Changing a nanobody against a TolC family protein

The target is a TolC family protein from Christiangramia.

Target sequence: MKLKLILLSIFLCFCTDLSSQKKLNRPSGIVGIKSIDSIVAQSFDLYDLLFDYETRIKEGELLCPEDICEVEKIFLNSENIIQEAIAAKVHFKKKNVITRTQATIHLEKAKRAVYYSRTASEKILLAQNVNYE

Starting nanobody, numbered sequentially along the chain: QVQLAESGGGLVQAGGSLRLSCAASGRTDLLLFMGWFRQAPGKERDFVAGIFWASGSTYYADSVKGRFTITRDNYKNTLYLQMDSLKPEDTAVYYCKGSYRDEARGRFSPVWGQGTLVTVSS

Structure prediction before any mutation:
């Protein structure tokens, strides 16, 4: 009863937020700077995995403990990637203007994906902390 | 493991303020989340406010938004709840809860403090 009521509340929240939201897309191609391309790949790998969890929750699935463990990993990895992305300018500041522009665009898309992932994973985990023993 | 100890509860008149503290000790590097819950007599334990330790992101129950403020001191590994504009309906036992990485279980597990009583008189 209590868990169903809280999951319904979370579901209503997600439905409200997700009904106006569209999936973020990876940048086309790569920049060619290993550190930047790694940040972008990791950001969207976490985002895609989290988007799948959100879809499953929106469709009424109750996440099992192993799924919650994966969401916890997504949260912690998202925080680490955010810190790397904030510091990333050092990796391309001496490149030509075309490369710097590409790196900036790709990095901003990665930041949007990973900031979203941190917030969404926090909301899923908050619901677990409210209900979990 | 992680241990939690609350302090700061007491009796206060309506409109007054209190600050609760929750000191975390032990393997505090394992913390994911810390928060405050409260239980009034005859009621279920309700979420009040929480913070994700790595990000610093804060969350509040609607009933306390604008009146309560959760903060942390990373140096002391201490969580604070500043409670302003207190109302008689805030009377409850306030519990500190942590969620920590439990290596034996391979997942996060809860830990609770002992609780501290807050009484708000009219």
């Amino acid at each position: 009863m209590k868990l169903k009521l809280i999951l319904l509340s979370i579901f209503l929240c997600f439905c409200t937020d997700l009904s106006s939201q569209k999936k973020l897309n990876r940048p086309s191609g790569i920049v060619g700077i290993k550190s930047i391309d790694s940040i972008v790949a990791q950001s969207f790998d976490l985002y895609d995995l989290l988007f799948d969890y959100e879809t499953r929750i929106k469709e009424g699935e109750l996440l099992c403990p192993e799924d919650i463990c994966e969401v916890e990993k997504i949260f912690l990895n998202s925080e680490n990637i955010i810190q790397e992305a904030i510091a990333a300018k050092v990796h391309f500041k001496k490149k030509n203007v075309i490369t710097r522009t590409q790196a900036t665009i790709h990095l901003e898309k990665a930041k949007r994906a990973v900031y979203y992932s941190r917030t969404a994973s926090e909301k899923i985990l908050l619901a677990q902390n409210v209900n979990y023993e | 493991q992680v241990q939690l100890a609350e302090s700061g509860g007491g009796l206060v008149q309506a409109g007054g303020s209190l600050r609760l503290s929750c000191a975390a000790s032990g393997r505090t590097d394992l913390l994911l989340f810390m928060g405050w819950f409260r239980q009034a007599p005859g009621k279920e334990r309700d979420f009040v406010a929480g913070i994700f330790w790595a990000s610093g992101s804060t969350y509040y129950a609607d009933s306390v938004k604008g009146r309560f403020t959760i903060t942390r001191d990373n140096y002391k590994n201490t969580l604070y709840l500043q409670m302003d504009s207190l109302k008689p309906e805030d009377t409850a036992v306030y519990y500190c809860k942590g969620s920590y990485r439990d290596e034996a279980r391979g997942r996060f597990s809860p830990v609770w403090g002992q609780g501290t009583l807050v009484t708000v008189s009219s």

All structures here are computed, and so is every judgment that a change strengthens or weakens binding; nothing is measured.

1. The first design is S99D. The binder's Ser99, in CDR3, only grazes the target's Asn129. The change is predicted to destabilize the complex severely, and no reliable binding pose emerges. So light a contact does not explain the loss, though a carboxylate may be costly here if it sheds water without finding a partner. The starting nanobody remains the current lead.

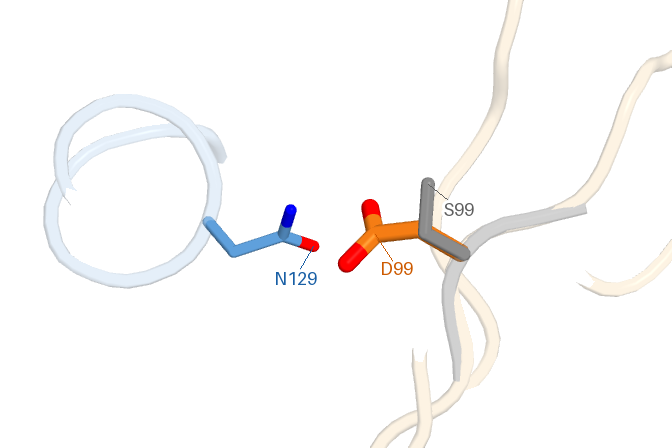
S99D on the earlier pose near target Asn129, with the old side chain gray, the new one orange and target residues blue. Only one of the repeated predictions is pictured each time, with dashes for its possible hydrogen bonds; only those that persist from model to model count as bonds in the text.

2. Next comes F52L/G106D. The binder's Phe52, in CDR2, rests against target Phe75, Glu122, Leu125 and Leu126, while Gly106 in CDR3 brushes Cys69. The predicted result is a large loss of binding relative to the current lead, with no dependable pose. Leucine may cover this largely hydrophobic patch less well than a ring, and aspartate adds charge near an acidic helix. Either could be responsible, and neither is kept.

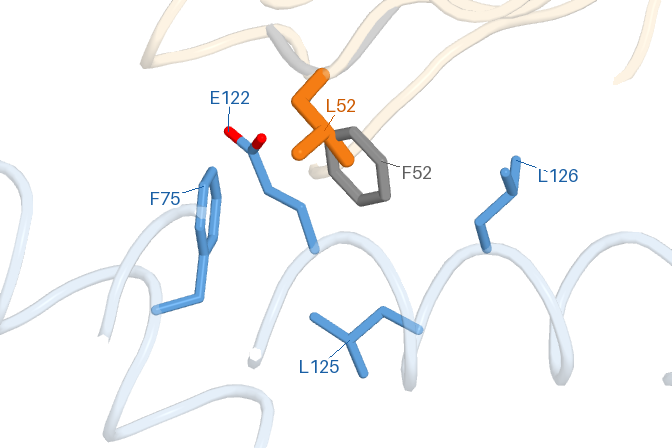
F52L on the earlier pose, with target Phe75, Glu122, Leu125 and Leu126.

3. In S57F/F108N, the binder's Ser57 in CDR2 starts out hydrogen-bonded to target Glu122, and Phe108 in CDR3 lies against Glu72. For predicted binding, the pair is very harmful, and the nanobody cannot be placed with confidence. Phenylalanine cannot make the serine's hydrogen bond, and asparagine offers little nonpolar surface, but the two effects cannot be separated. The current lead stands.

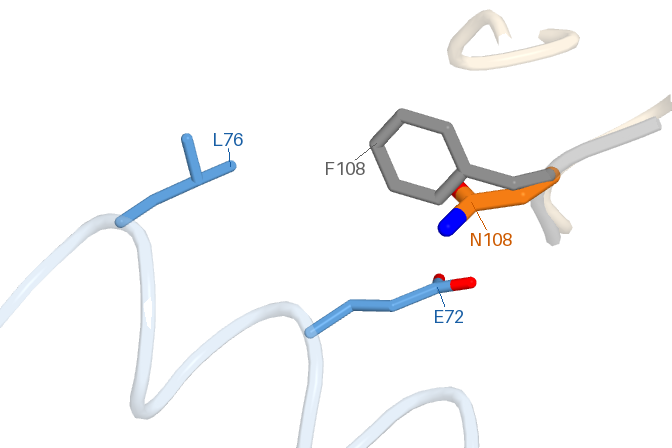
F108N on the earlier pose, with target Glu72 and Leu76.

4. F52Y/S99Q adds a hydroxyl to the binder ring that meets target Phe75, Glu122, Leu125 and Leu126, and lengthens the residue beside Asn129. In this binder, the changes sharply reduce predicted binding and leave the pose uncertain. The hydroxyl may be crowded, or glutamine may fit poorly at position 99. Both changes are dropped.

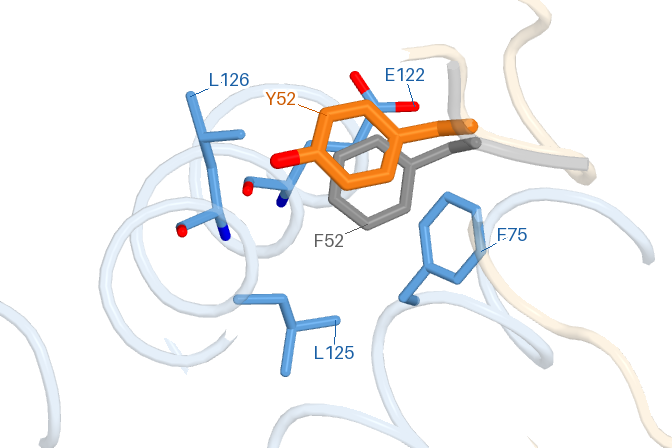
F52Y on the earlier pose, with target Phe75, Glu122, Leu125 and Leu126.

5. F52V/S55F/S99F/F108H revisits binder positions 52, 99 and 108, which face the Phe75 patch, Asn129 and Glu72 respectively. It also replaces Ser55 in CDR2, which touches target Phe75 and Arg118 and hydrogen-bonds to Glu122. Predicted affinity falls far below that of the current lead, and no convincing pose is found. Removing a broad ring and a hydrogen-bond donor together plausibly undermines CDR2, although no single change can be blamed. The design is set aside.

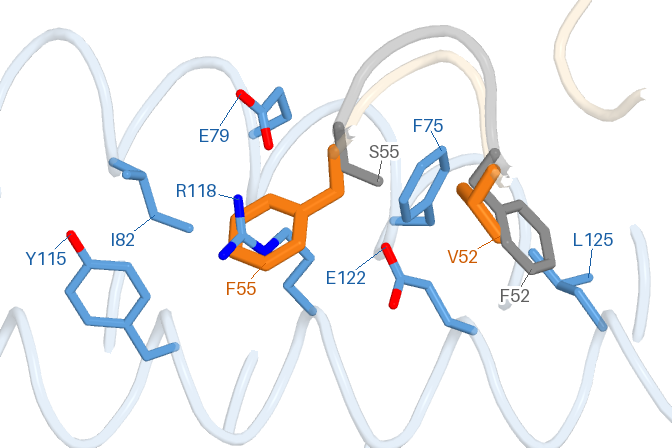
S55F and F52V on the earlier pose, with target residues including Phe75, Arg118, Glu122 and Leu125.

6. P110D changes a CDR3 proline that sits against target Tyr132 and Glu133. Relative to the current lead, it is predicted to make a much poorer binder, without a settled pose. Aspartate would put negative charge near Glu133 and remove proline's restraint on the loop, and either might account for the result. Proline stays.

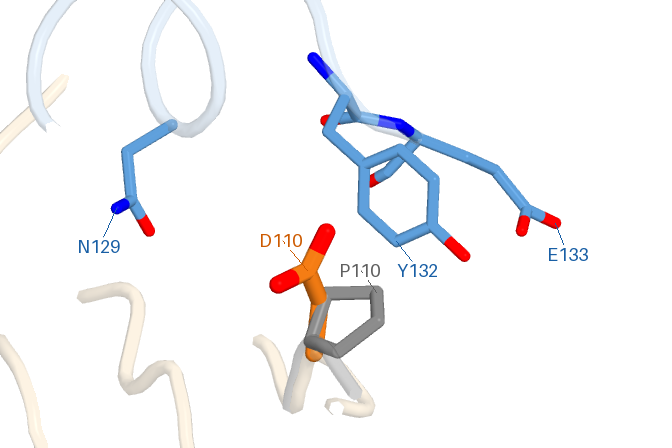
P110D on the earlier pose, with target Asn129, Tyr132 and Glu133.

7. Now consider L32K/A54G/S99L/F108L. The binder's Leu32, in CDR1, contacts target Glu72, Phe75 and Leu76. Ala54 in CDR2 touches Phe75, Ser99 grazes Asn129, and Phe108 meets Glu72. The changes are predicted to stabilize the complex, and this design becomes the current lead. The pose shifts. Lys32 still lies against Phe75 and Leu76 and forms a salt bridge with Glu79, while Leu108 spans Glu72, Phe75 and Leu76. Gly54 lightly touches Glu79 and Arg118, and Leu99 only skims Asn129. Among unchanged binder residues, Arg107 gains a salt bridge with Glu72 and contact with Cys69, and Arg101 reaches Leu76. Phe33 loses Asn129, and Phe52 loses Leu125 and Leu126. Charge pairing along the acidic helix may outweigh the lost packing, but the credit belongs to the four changes together.

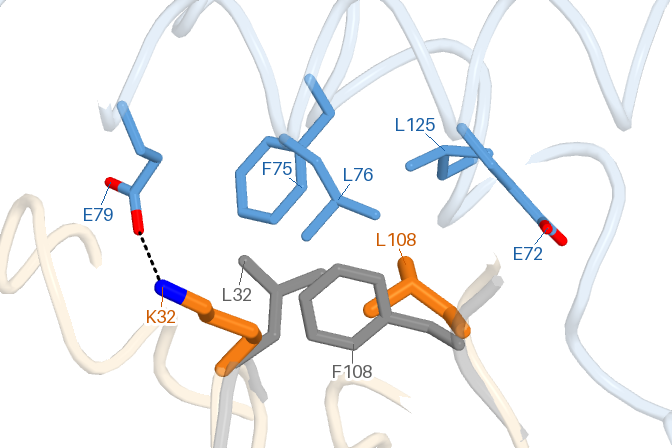
L32K and F108L, with the old binder laid onto the new pose beside target Glu72, Phe75, Leu76 and Glu79.

8. F52T/S57I/L108M/P110F is built on this new lead. Here the binder's Phe52 contacts target Phe75 and Glu122, Ser57 only brushes Glu122, Leu108 covers Glu72, Phe75 and Leu76, and Pro110 touches Tyr132. The predicted result is a heavy loss of binding, with no trustworthy pose. Threonine is probably too small to stand in for the ring, and the other changes may disturb loop shape or packing. None is carried forward.

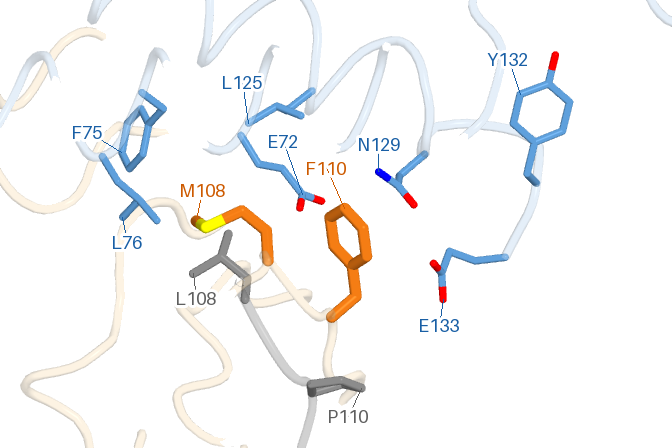
L108M and P110F, with target residues including Glu72, Phe75, Leu76 and Tyr132.

9. K32L/F52M/L99S/P110A restores two starting residues and replaces two others. The binder's Lys32 pairs with target Glu79 and touches Phe75 and Leu76, Phe52 meets Phe75 and Glu122, Leu99 skims Asn129, and Pro110 touches Tyr132. For predicted binding, the combination is strongly harmful, and the pose becomes uncertain. Leucine cannot make the salt bridge, but Leu32 and Ser99 both allowed a pose in the starting design. The cause may therefore lie with positions 52 and 110, or with the combination. The lead is unchanged.

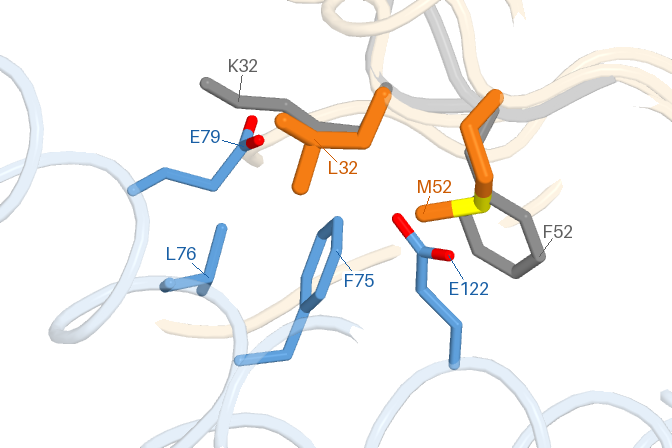
K32L and F52M on the earlier pose, with target Phe75, Leu76, Glu79 and Glu122.

10. In Y59W/G106S, the binder's Tyr59 in CDR2 begins with a hydrogen bond to target Glu122 and its ring against Lys123 and Leu126. Gly106 lies just within reach of Lys73 and Leu76. The pair greatly reduces predicted binding, yields no reliable pose, and is discarded. Tryptophan is bulkier and places its donor differently, while serine may restrict a turn that needs glycine's flexibility.

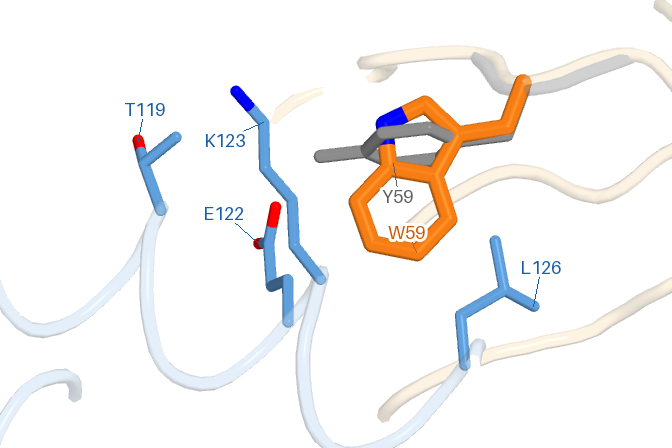
Y59W on the earlier pose, with target Thr119, Glu122, Lys123 and Leu126.

11. W53L replaces a CDR2 tryptophan that has no consistent contact with the target. Predicted affinity increases, and the variant becomes the current lead. Leu53 makes no lasting contact either, so the contacts do not explain the gain. A smaller side chain might help the loop present its neighbors, Phe52 and Ser55.

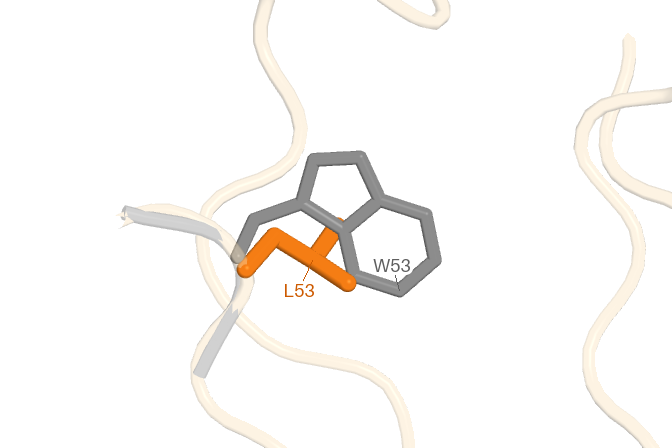
W53L, with no target residue close enough to be drawn.

12. Y59V/R101Y/G106P/R107M alters the binder tyrosine that meets target Glu122, Lys123 and Leu126, along with three CDR3 residues. Arg101 rests on Leu76, Gly106 brushes Lys73 and Leu76, and Arg107 touches Cys69 and pairs with Glu72. The changes are predicted to make a far poorer binder than the current lead, with no credible pose. Valine and methionine cannot keep the polar bonds to the two glutamates, and proline may distort the loop, though these costs are not tested separately. The lead stands.

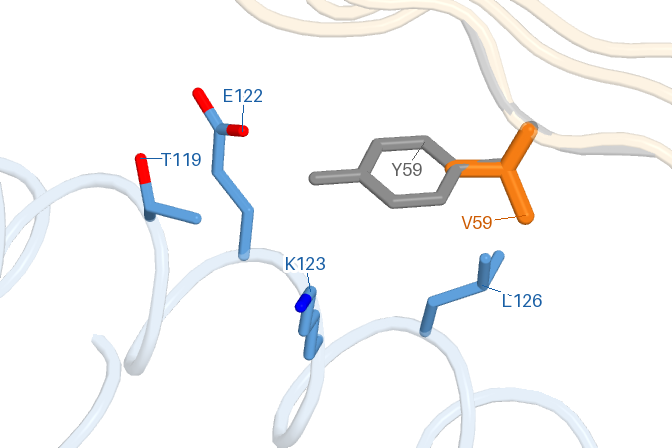
Y59V on the earlier pose, with target Thr119, Glu122, Lys123 and Leu126.

13. R101A/S109V changes two CDR3 residues. The binder's Arg101 lies against target Leu76, while Ser109 has no regular partner on the target. The pair is predicted to stabilize the complex, and it joins the current lead. Ala101 only grazes Leu76, and Val109 still makes no consistent contact. Arginine is evidently dispensable here, but the contacts do not explain the improvement. Either change might favor the bound shape of CDR3.

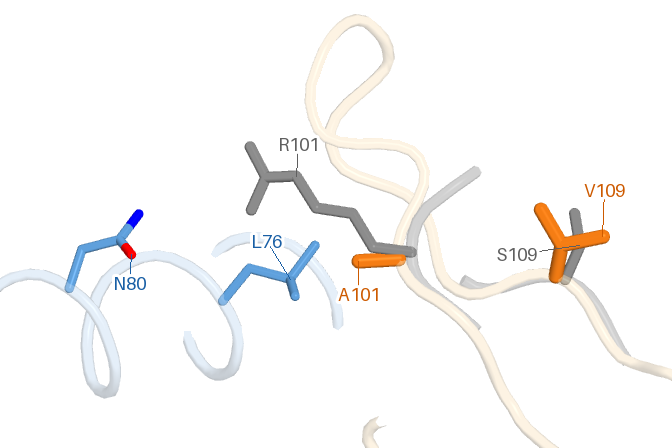
R101A and S109V, with target Leu76 and Asn80.

14. K32G removes the binder side chain that lies across target Phe75 and Leu76 and pairs with Glu79. The predicted result is a large loss relative to the current lead, with no secure pose, so lysine is retained. This single change isolates the importance of position 32. Glycine gives up both packing and charge and may loosen CDR1. Since leucine supported the starting pose, the loss need not reflect the salt bridge alone.

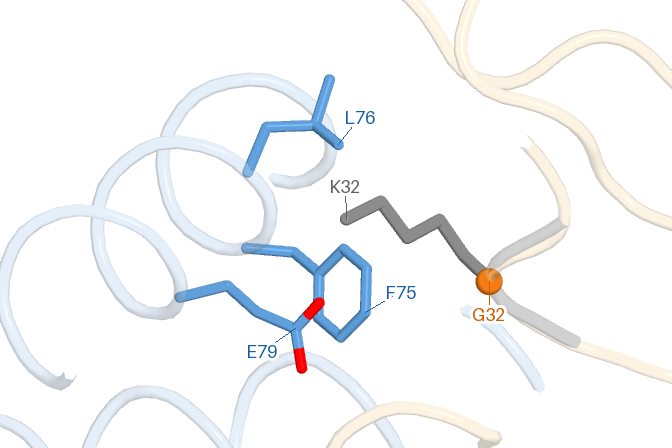
K32G on the earlier pose, with target Phe75, Leu76 and Glu79.

15. F52S/S55K/Y59A/A101L replaces three binder residues around target Glu122. Phe52 rests against it and Phe75, Ser55 hydrogen-bonds to it and touches Arg118, and Tyr59 hydrogen-bonds to it and contacts Lys123 and Leu126. Ala101 grazes Leu76. For predicted binding, the set is very harmful, and no clear pose remains. Lysine might pair with Glu122, but it would also be near Arg118, and it seems unlikely to make up for two rings and two hydroxyl donors. The changes are dropped.

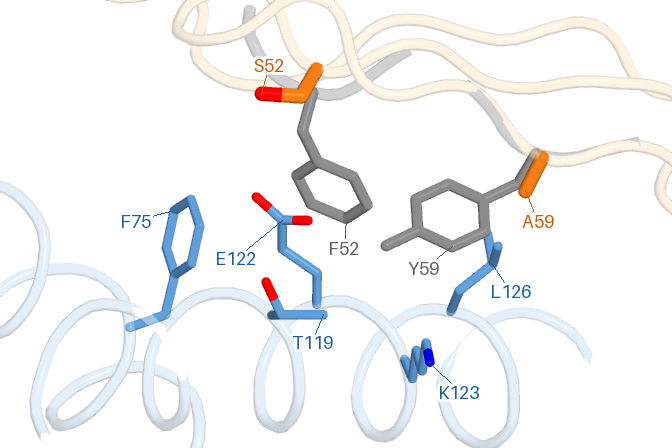
Y59A and F52S on the earlier pose, with target Phe75, Thr119, Glu122, Lys123 and Leu126.

The best design overall is design 13, which carries L32K/W53L/A54G/S99L/R101A/F108L/S109V. It is predicted to bind far better than the starting nanobody, with a confidently modelled interface.

Final sequence: QVQLAESGGGLVQAGGSLRLSCAASGRTDLLKFMGWFRQAPGKERDFVAGIFLGSGSTYYADSVKGRFTITRDNYKNTLYLQMDSLKPEDTAVYYCKGLYADEARGRLVPVWGQGTLVTVSS

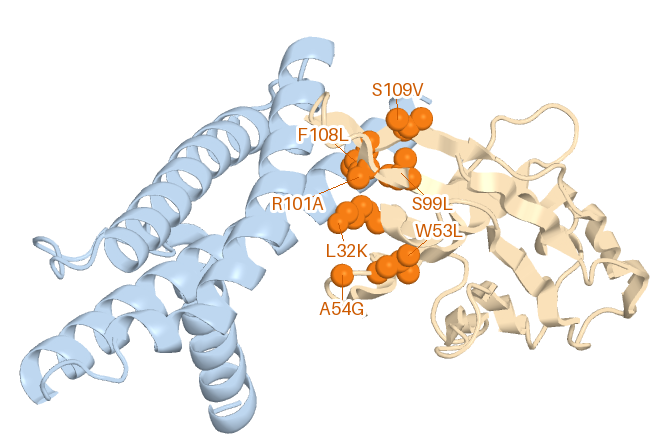
The final complex, with the target pale blue, the binder pale orange and side chains that differ from the start as orange spheres.

The predictions favor a binder that covers the target's hydrophobic helix surfaces and pairs with the glutamates beside them. On one helix, binder position 32 suits a long, positive side chain, with lysine crossing Phe75 and Leu76 to reach Glu79. Arg107 pairs with Glu72, while Leu108 supplies nonpolar contact with Phe75 and a backbone hydrogen bond to Glu72. On the other, the hydroxyls of the binder's Ser55 and Tyr59 bond to Glu122, and the rings of Phe33, Phe47, Tyr59 and Phe37 cover Leu126 and Val130. The binder's Phe52 spans the two helices.

The predictions also favor keeping Phe52, Tyr59 and Gly106, although these were only ever replaced alongside other residues. Smaller side chains are accommodated at binder positions 53, 54 and 101. The clearest things to avoid, each tested alone, are aspartate at position 99 or 110 and glycine at position 32.